Side-chain changes in a minibinder for 4-hydroxybenzoyl-CoA thioesterase

The target was 4-hydroxybenzoyl-CoA thioesterase.

Target sequence: MRSNEHVERAVICPVPLRWGDMDPYGHVNNVEVIRVLEEARIAAFGVPVGTGEQVVPARIPLFSVLPEGTQALIAEHRVKYLRPLEYRNVPVEVRVWVVSAKAATLVLGFEILDAHDCAACVRAQTQLAFFIPESRTVLRLTREQRELLEPHTAPSPF

Starting minibinder: GEIARIAAQRIKNNREFLKNSDPDENEPVARVLLQGMRMELSAIPGVTRGETDAAVAYAGRAMQELINQ

In silico complex, binder last:
């Protein structure tokens, strides 16, 4: 991260860790980082219509305004491990923001923060595409949907 | 058959997007379309892994040709 612009635009999502997430070296297993990013994404954007019950408003309520049945599918994760992620028996805070929103793809940025000193332990980027199973087509985001994302848009964490 | 129809529909229904999109979008979209096709075919009873692999390879080549236009 070259600047702190993302700090002002990101939403902060607390994600519980599990004691079993630790690896033999006493730190959160690198594999479990992907699960943490997924939980943060759902906390930030909400559950897609028809995939669960959204009882608390999402921070960036994009998924609730997509057509029912729309799938957000992962095209790519990029993950940089800056320092070991410690298990401290409290939720970790994850910064979630939008790197880019194009016609049919969305790129999200993430930082997972240490619970004690708030330093970034992990930086990541996830590219999503939106897909309509019934018609077997990609879903194009509308201008209105992309505008929901603009206040949360900041540069890539890489 | 059904396998060929599913592959053809994914190619046909997304043809214009793949031809005219930003290269930074159309390749990830192609990957997602192929991933979704693999998932769909794998759920059909009686479809072998070999049949799924062949269909995904065919659709992948067709989508890459569209992207390269």
């Amino acid at each position: 991260m070259r600047s702190n612009e993302h700090v002002e635009r990101a939403v902060i999502c607390p994600v519980p860790l599990r004691w079993g997430d630790m690896d033999p070296y006493g730190h959160v297993n690198n594999v479990e980082v992907i699960r943490v990013l997924e939980e943060a994404r759902i906390a930030a954007f909400g559950v897609p219509v028809g995939t669960g019950e959204q009882v608390v408003p999402a921070r960036i309520p994009l998924f609730s305004v997509l057509p029912e049945g729309t799938q957000a599918l992962i095209a790519e994760h990029r993950v940089k491990y800056l320092r070991p992620l410690e298990y401290r028996n409290v939720p970790v805070e994850v910064r979630v923001w939008v790197v880019s929103a194009k016609a049919a793809t969305l790129v999200l940025g993430f930082e997972i923060l240490d619970a004690h000193d708030c330093a970034a332990c992990v930086r990541a980027q996830t590219q999503l595409a939106f897909f309509i199973p019934e018609s077997r087509t990609v879903l194009r985001l509308t201008r209105e949907q992309r505008e929901l994302l603009e206040p949360h848009t900041a540069p890539s964490p890489f | 058959g059904e396998i060929a129809r599913i592959a053809a529909q994914r190619i046909k229904n997304n043809r214009e997007f793949l031809k005219n999109s930003d290269p930074d979008e159309n390749e990830p979209v192609a990957r997602v379309l192929l991933q979704g096709m693999r998932m769909e075919l794998s759920a059909i009873p009686g479809v072998t892994r070999g049949e799924t692999d062949a269909a995904v390879a065919y659709a992948g080549r067709a989508m890459q040709e569209l992207i390269n236009q």

All structures and effects described here came from computation, and none was measured in an experiment.

Mutant 1 changed the binder's Asn14 to Glu and Arg31 to Asp. Asn14, in helix 1, had grazed the target's Arg136 and Thr137. Arg31, in helix 2, had formed a salt bridge with the target's Glu76 and a hydrogen bond to its Ala75 backbone. Predicted affinity decreased, so the starting design remained the parent. Glu14 found no lasting partner, and Asp31 kept neither bond. A short acidic side chain probably suited the neighborhood of Glu76 poorly.

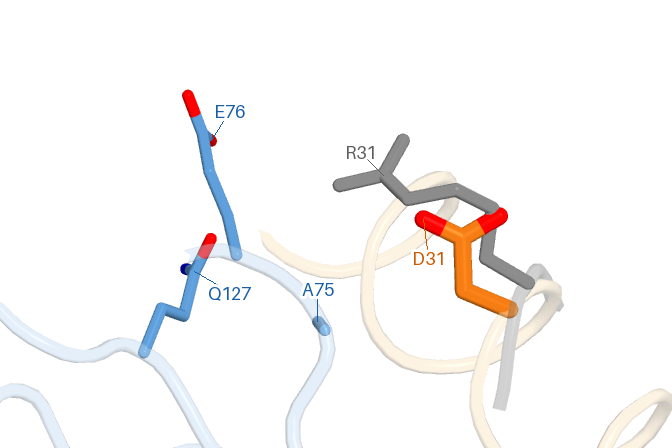
Arg31 to Asp near the target's Ala75, Glu76 and Gln127, with the old side chain gray, the new one orange and target residues blue. The close-ups each come from a single predicted structure, whose polar contacts are dashed; the description keeps to bonds found in a majority of the models.

Mutant 2 changed Met39 to Arg in helix 2 and Met63 to Phe in helix 3. Neither methionine had consistently touched the target. Predicted affinity increased, and this mutant became the parent. Arg39 only brushed the target's Leu73, Phe63 stayed out of contact, and the binder's Arg31 lost its salt bridge, so the contacts did not explain the gain.

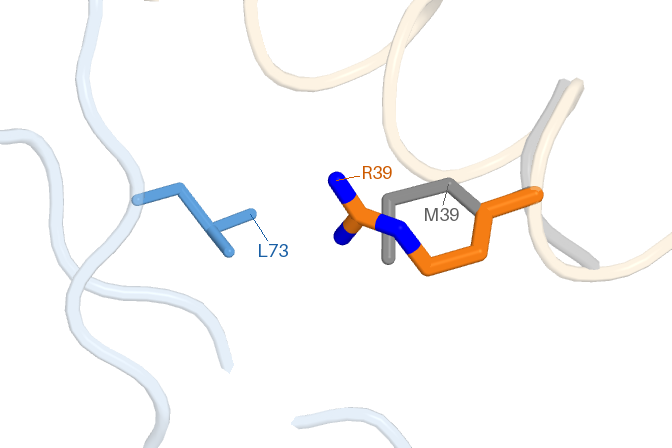
Met39 to Arg, with the target's Leu73.

In mutant 3, Arg5 went to Lys and Glu40 to Arg. Both lay near the target's Arg136, Arg5 in helix 1 as a like charge and Glu40 in helix 2 as a salt-bridge partner. Predicted affinity decreased sharply, and the parent was kept. The complex could not be modelled reliably. Replacing the acidic partner of Arg136 with another positive charge was the likeliest cause.

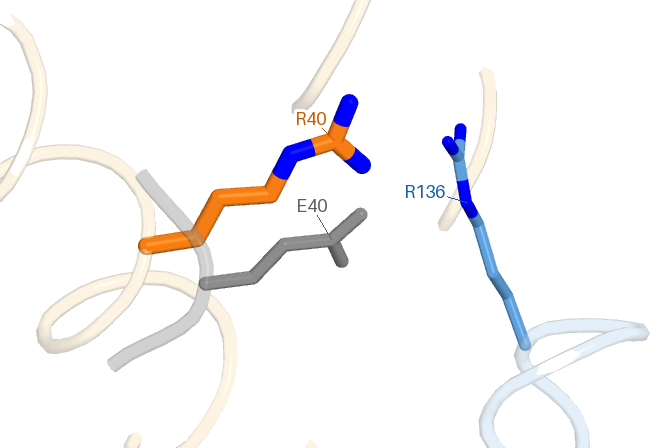
Glu40 to Arg, with the target's Arg136.

Mutant 4 paired Ile6 to Tyr with Gln35 to Phe. Ile6, in helix 1, had rested against the target's Arg136, while Gln35, in helix 2, had skimmed its Ile74. A large decrease in predicted affinity ruled the pair out. Tyr6 still met Arg136, but Phe35 made no lasting contact, and the binder's Gln9 lost a hydrogen bond to Arg136. The bulkier ring at position 6 may have disturbed its neighbors.

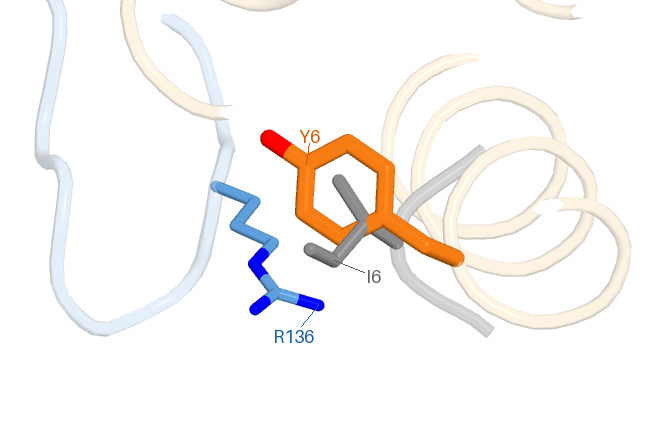
Ile6 to Tyr, with the target's Arg136.

Mutant 5 carried Glu2 to Arg, Arg10 to Tyr and Met37 to Leu. Only Arg10, in helix 1, had been at the interface, lying against the target's Phe131 and the like-charged Arg136. Predicted affinity increased greatly, and all three changes passed into a new parent. Tyr10 touched the same residues, while Arg2 and Leu37 stayed clear. The binder's Arg31 regained its salt bridge, and Gln35 hydrogen-bonded to the target's Ile74 backbone. A neutral ring plausibly preserved packing while relieving repulsion, though its contribution was not isolated.

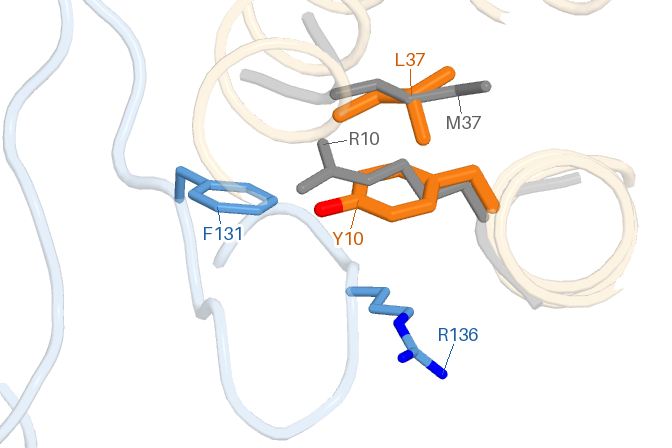
Arg10 to Tyr and Met37 to Leu, with the target's Phe131 and Arg136.

Mutant 6 combined Tyr10 to Val, Phe17 to Asp and Glu40 to Trp. Tyr10 had covered the target's Phe131 and Arg136, Phe17 in helix 1 had leaned on its Ala104 and Arg140, and Glu40 had paired with Arg136. Predicted affinity decreased steeply, and the changes were dropped. Val10 no longer reached Phe131. Asp17 gained a salt bridge to Arg140, and Trp40 contacted Arg136 and the target's Pro133, but these apparently could not repay the loss of two aromatic rings and the original charge pair.

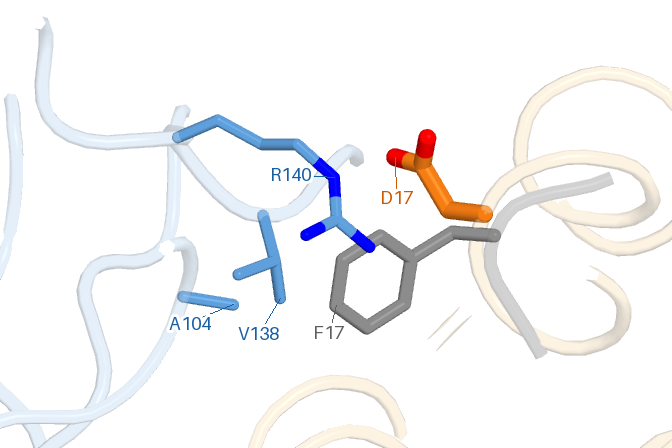
Phe17 to Asp, with the target's Ala104, Val138 and Arg140.

Mutant 7 changed Asn14 to Arg, Arg39 to Ile and Glu40 to Tyr. In this parent, Asn14 had touched the target's Thr137 and hydrogen-bonded to its Arg136 backbone, Arg39 had hydrogen-bonded to its Gln71, and Glu40 had made the usual salt bridge. The result was a large decrease in predicted affinity, and the parent stood. Arg14 kept the backbone bond, Ile39 lost contact, and Tyr40 merely lay against Arg136. Adding a positive charge beside Arg136 while removing a negative one probably did much of the harm.

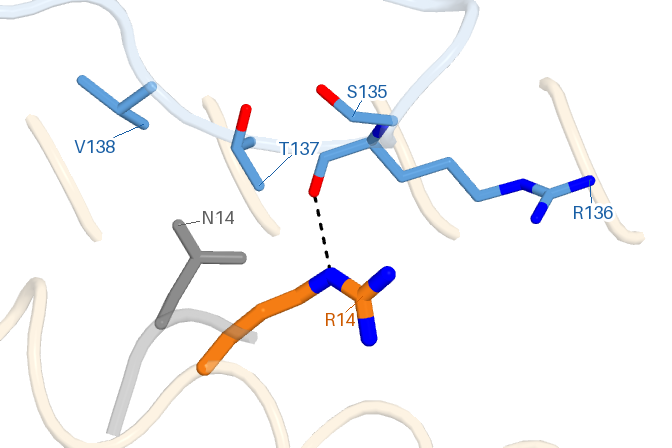
Asn14 to Arg, with the target's Ser135, Arg136, Thr137 and Val138.

Mutant 8 changed Asn14 to Phe and Ala59 to Val. Asn14 had held the target's Arg136 backbone and Thr137, whereas Ala59, in helix 3, had been out of contact. Predicted affinity increased, making this the next parent. Neither new side chain consistently touched the target. However, the binder's Asn13 took over the contacts of Asn14, and Phe17 reached the target's Val138. The benefit may have been indirect, through the seating of helix 1.

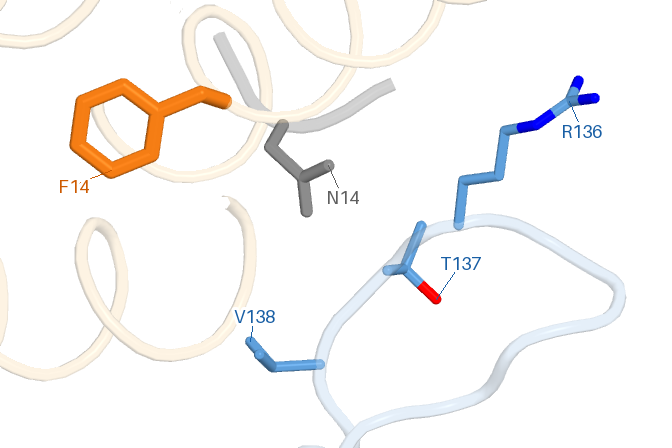
Asn14 to Phe, with the target's Arg136, Thr137 and Val138.

Mutant 9 comprised Tyr10 to Phe, Phe17 to Leu and Glu25 to Gln. Tyr10 had lain against the target's Phe131 and Arg136, and Phe17 against its Ala104, Val138 and Arg140. Glu25, in helix 2, had hydrogen-bonded to the target's loop backbone from Ala103 to Thr105 and to the Thr105 side chain. Predicted affinity decreased, and the set was discarded. Phe10 preserved its contacts, but Leu17 only grazed the surface, and Gln25 lost the bonds to Ala103 and the Thr105 side chain. A carboxylate accepts hydrogen bonds at both oxygens, which may explain why the amide held the loop less fully.

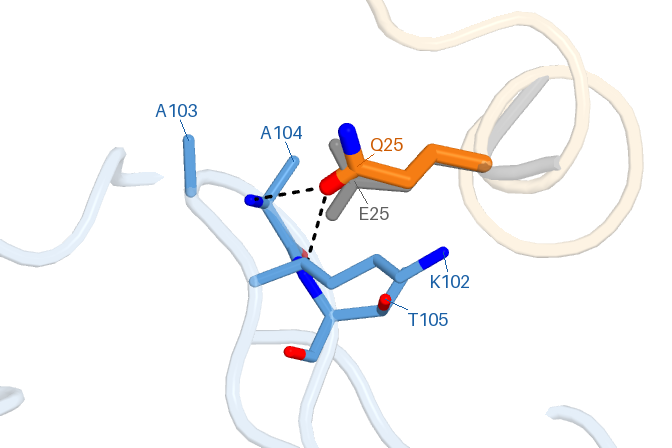
Glu25 to Gln, with the target's Lys102, Ala103, Ala104 and Thr105.

Mutant 10 restored two starting residues, through Tyr10 to Arg and Phe63 to Met. Tyr10 had spanned the target's Phe131 and Arg136, while Phe63 had made no lasting contact. There was a large decrease in predicted affinity, and neither reversal was kept. Arg10 missed Phe131 and again put a positive charge beside Arg136. This supported a preference for a neutral ring, although Met63, also out of contact, could have contributed.

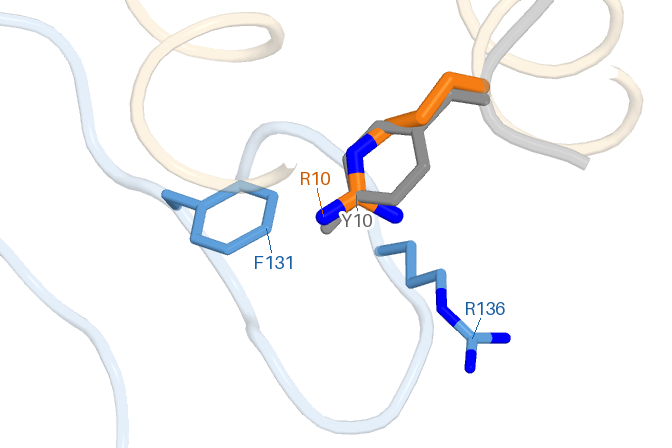
Tyr10 to Arg, with the target's Phe131 and Arg136.

In mutant 11, Ser21 went to His and Leu33 to Glu. Ser21, in a binder loop, had brushed the target's Arg140, and Leu33, in helix 2, had nestled against its Phe131, Thr137 and Val138. Predicted affinity decreased, leaving the parent in place. His21 remained peripheral. Glu33 hydrogen-bonded to Thr137 and the Val138 backbone, but the cost of stripping water from a charge on this largely nonpolar patch probably outweighed those bonds.

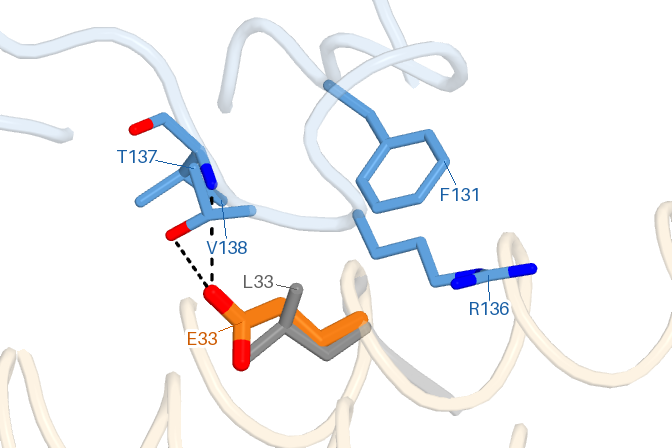
Leu33 to Glu, with the target's Phe131, Arg136, Thr137 and Val138.

Mutant 12 carried Asp22 to Thr, Glu25 to Leu and Val32 to Ile. The loop residue Asp22 had formed a salt bridge with the target's Lys102, Glu25 had bonded to the adjoining target loop, and Val32, in helix 2, had sat against the target's Leu73, Ala75 and Ala129. With predicted affinity decreased, the parent was retained. Ile32 also reached the target's Ile74 and Val138, but Thr22 lost contact and Leu25 made no hydrogen bonds. The extra packing seemed too little to replace the polar anchors.

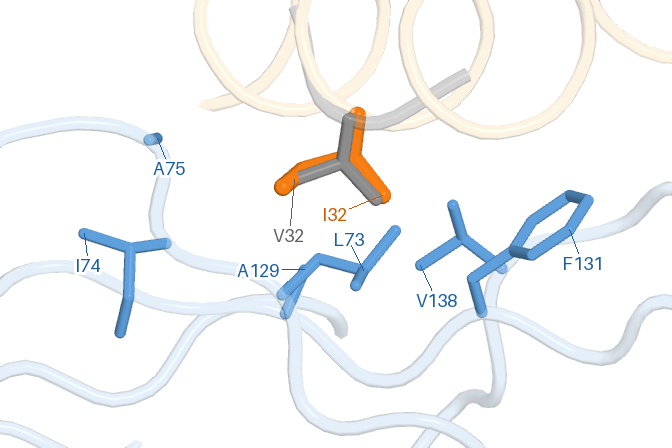
Val32 to Ile, with the target's Leu73, Ile74, Ala75, Ala129, Phe131 and Val138.

Mutant 13 changed Asn13 to Asp, Asn20 to His and Glu40 to Thr. Asn13 had hydrogen-bonded to the target's backbone at Ser135 and Arg136, the loop backbone at Asn20 had bonded to the target's Arg140, and Glu40 had paired with Arg136. Predicted affinity decreased greatly, and the mutant was set aside. Asp13 made its own salt bridge to Arg136, but the other bonds all vanished. Unlike asparagine, aspartate cannot donate a side-chain hydrogen bond, which may have cost it the backbone contacts.

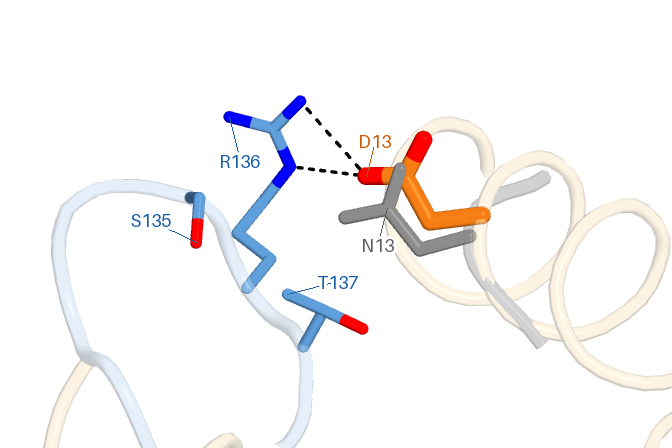
Asn13 to Asp, with the target's Ser135, Arg136 and Thr137.

Mutant 14 paired Tyr10 to Phe with Asp24 to Gln. Tyr10 had contacted the target's Phe131 and Arg136, and Asp24, in helix 2, had formed a salt bridge with its Lys102. Predicted affinity was essentially unchanged, so the parent stayed. Phe10 matched the tyrosine's contacts, and Gln24 hydrogen-bonded to Lys102. The hydroxyl at 10 and the charge at 24 both appeared dispensable, which pointed to positions 17 and 25 for the loss in mutant 9.

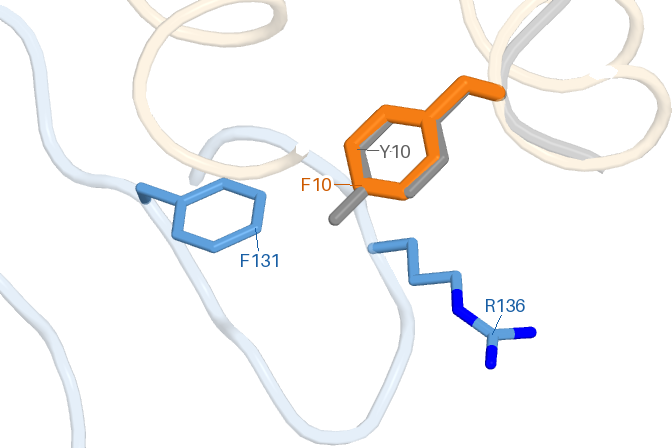
Tyr10 to Phe, with the target's Phe131 and Arg136.

Mutant 15 combined Ile6 to Val, Leu33 to Lys and Arg39 to Tyr. Ile6 had touched the target's Arg136, Leu33 its patch around Phe131, and Arg39 had hydrogen-bonded to its Gln71. A steep decrease in predicted affinity followed, and nothing was carried forward. Val6 kept its contact, but Tyr39 lost the bond. Lys33 bonded to the Arg136 backbone while leaving Phe131 and the target's Thr137, again suggesting that a charge suited this patch poorly.

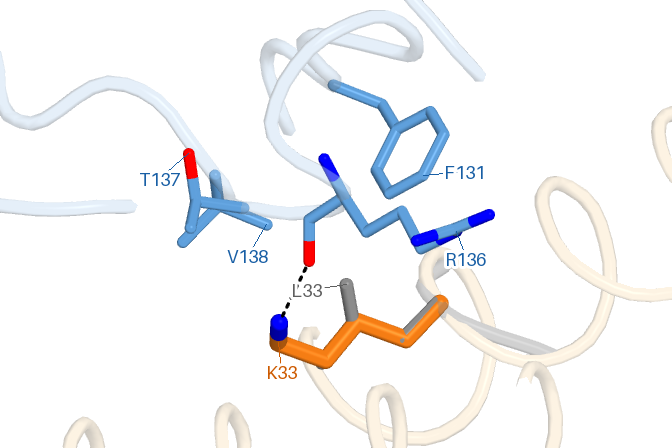
Leu33 to Lys, with the target's Phe131, Arg136, Thr137 and Val138.

Mutant 16 changed Val32 to Trp and Gln35 to Tyr. Val32 had fitted against the target's Leu73, Ala75 and Ala129, and Gln35 had hydrogen-bonded to its Ile74 backbone. Predicted affinity decreased sharply, and both changes were rejected. Trp32 spread onto the target's Thr105, Gln127 and Leu128, while Tyr35 traded the bond for contact with Leu73. The binder's Pro28 came away from Gln127, suggesting that the large rings shifted helix 2.

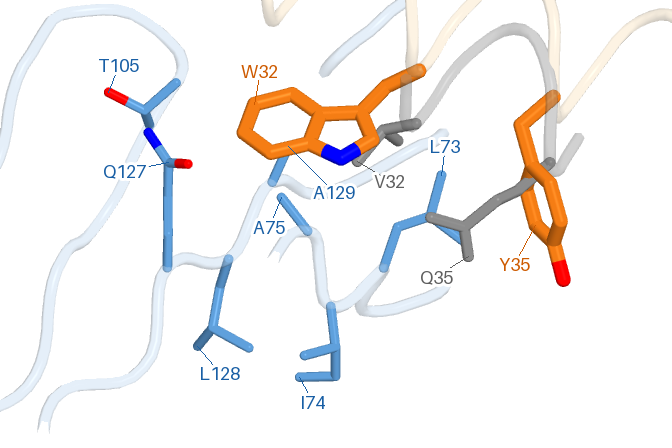
Val32 to Trp and Gln35 to Tyr, with the target's Leu73, Ile74, Ala75, Thr105, Gln127, Leu128 and Ala129.

In mutant 17, Ile6 went to Phe and Leu33 to Phe. Ile6 had rested on the target's Arg136, and Leu33 on its Phe131, Thr137 and Val138. Predicted affinity decreased, so the parent was kept. Phe6 still touched Arg136, but Phe33 lost Phe131. Shape probably mattered here as well as hydrophobicity, with branched leucine fitting better than a flat ring.

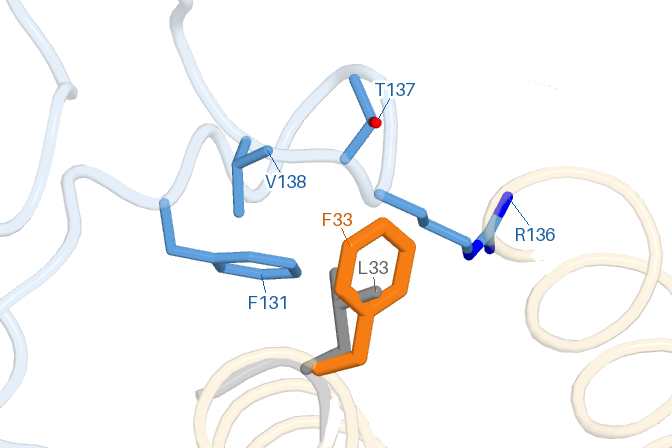
Leu33 to Phe, with the target's Phe131, Arg136, Thr137 and Val138.

Mutant 18 carried Pro28 to Ser, Gln35 to Met and Glu40 to Phe, all in helix 2. These residues had respectively touched the target's Gln127, bonded to its Ile74 backbone and paired with its Arg136. Predicted affinity showed a large decrease, and the parent stood. Ser28 hydrogen-bonded to Gln127, Met35 lay against the target's Leu73, and Phe40 only skimmed Arg136. The lost backbone bond and salt bridge were the likely costs.

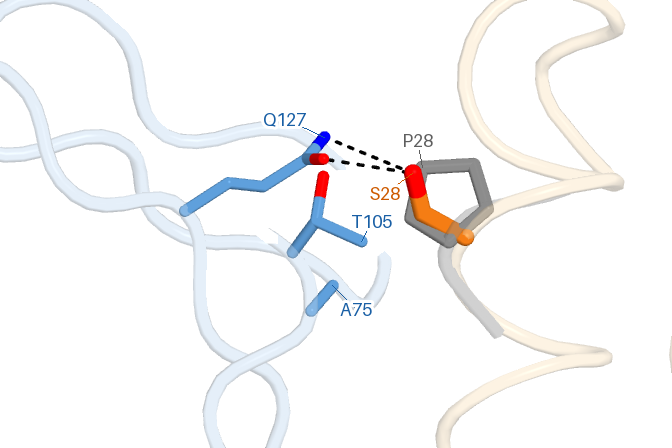
Pro28 to Ser, with the target's Ala75, Thr105 and Gln127.

The best design was therefore mutant 8, which had a confidently modelled interface and much higher predicted affinity than the start. It carried Glu2 to Arg, Arg10 to Tyr, Asn14 to Phe, Met37 to Leu, Met39 to Arg, Ala59 to Val and Met63 to Phe.

Its sequence: GRIARIAAQYIKNFREFLKNSDPDENEPVARVLLQGLRRELSAIPGVTRGETDAAVAYVGRAFQELINQ

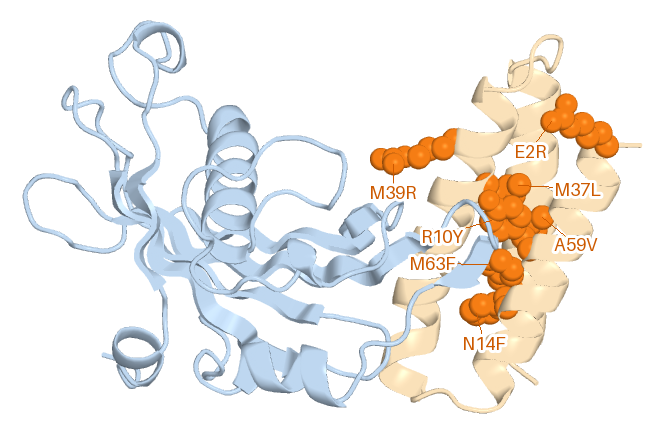
The final complex, with the target pale blue, the binder pale orange and side chains that differ from the start as orange spheres.

Since every mutant combined changes, the preferences at single positions remained inferences. Around the target's Arg136, the predictions favored Glu40 as a charge partner, Tyr or Phe at binder position 10, and Asn13 for the nearby backbone. Every mutant that replaced Glu40 lost much predicted affinity. For nonpolar packing, they favored Phe17 against the target's Ala104, Val138 and Arg140, a compact Val32 against its Leu73, Ala75 and Ala129, and Leu33 against its Phe131 and Val138.

The favored polar anchors were the binder's Asp22 and Glu25 at the target's Lys102 to Thr105 loop, and its Arg31, Gln35 and Arg39 at the target's Glu76, Ile74 and Gln71. The predictions argued against added positive charge near Arg136, against charges at binder position 33, against bulky rings at 6, 32, 33 and 35, and against trading backbone hydrogen bonds for extra nonpolar contact.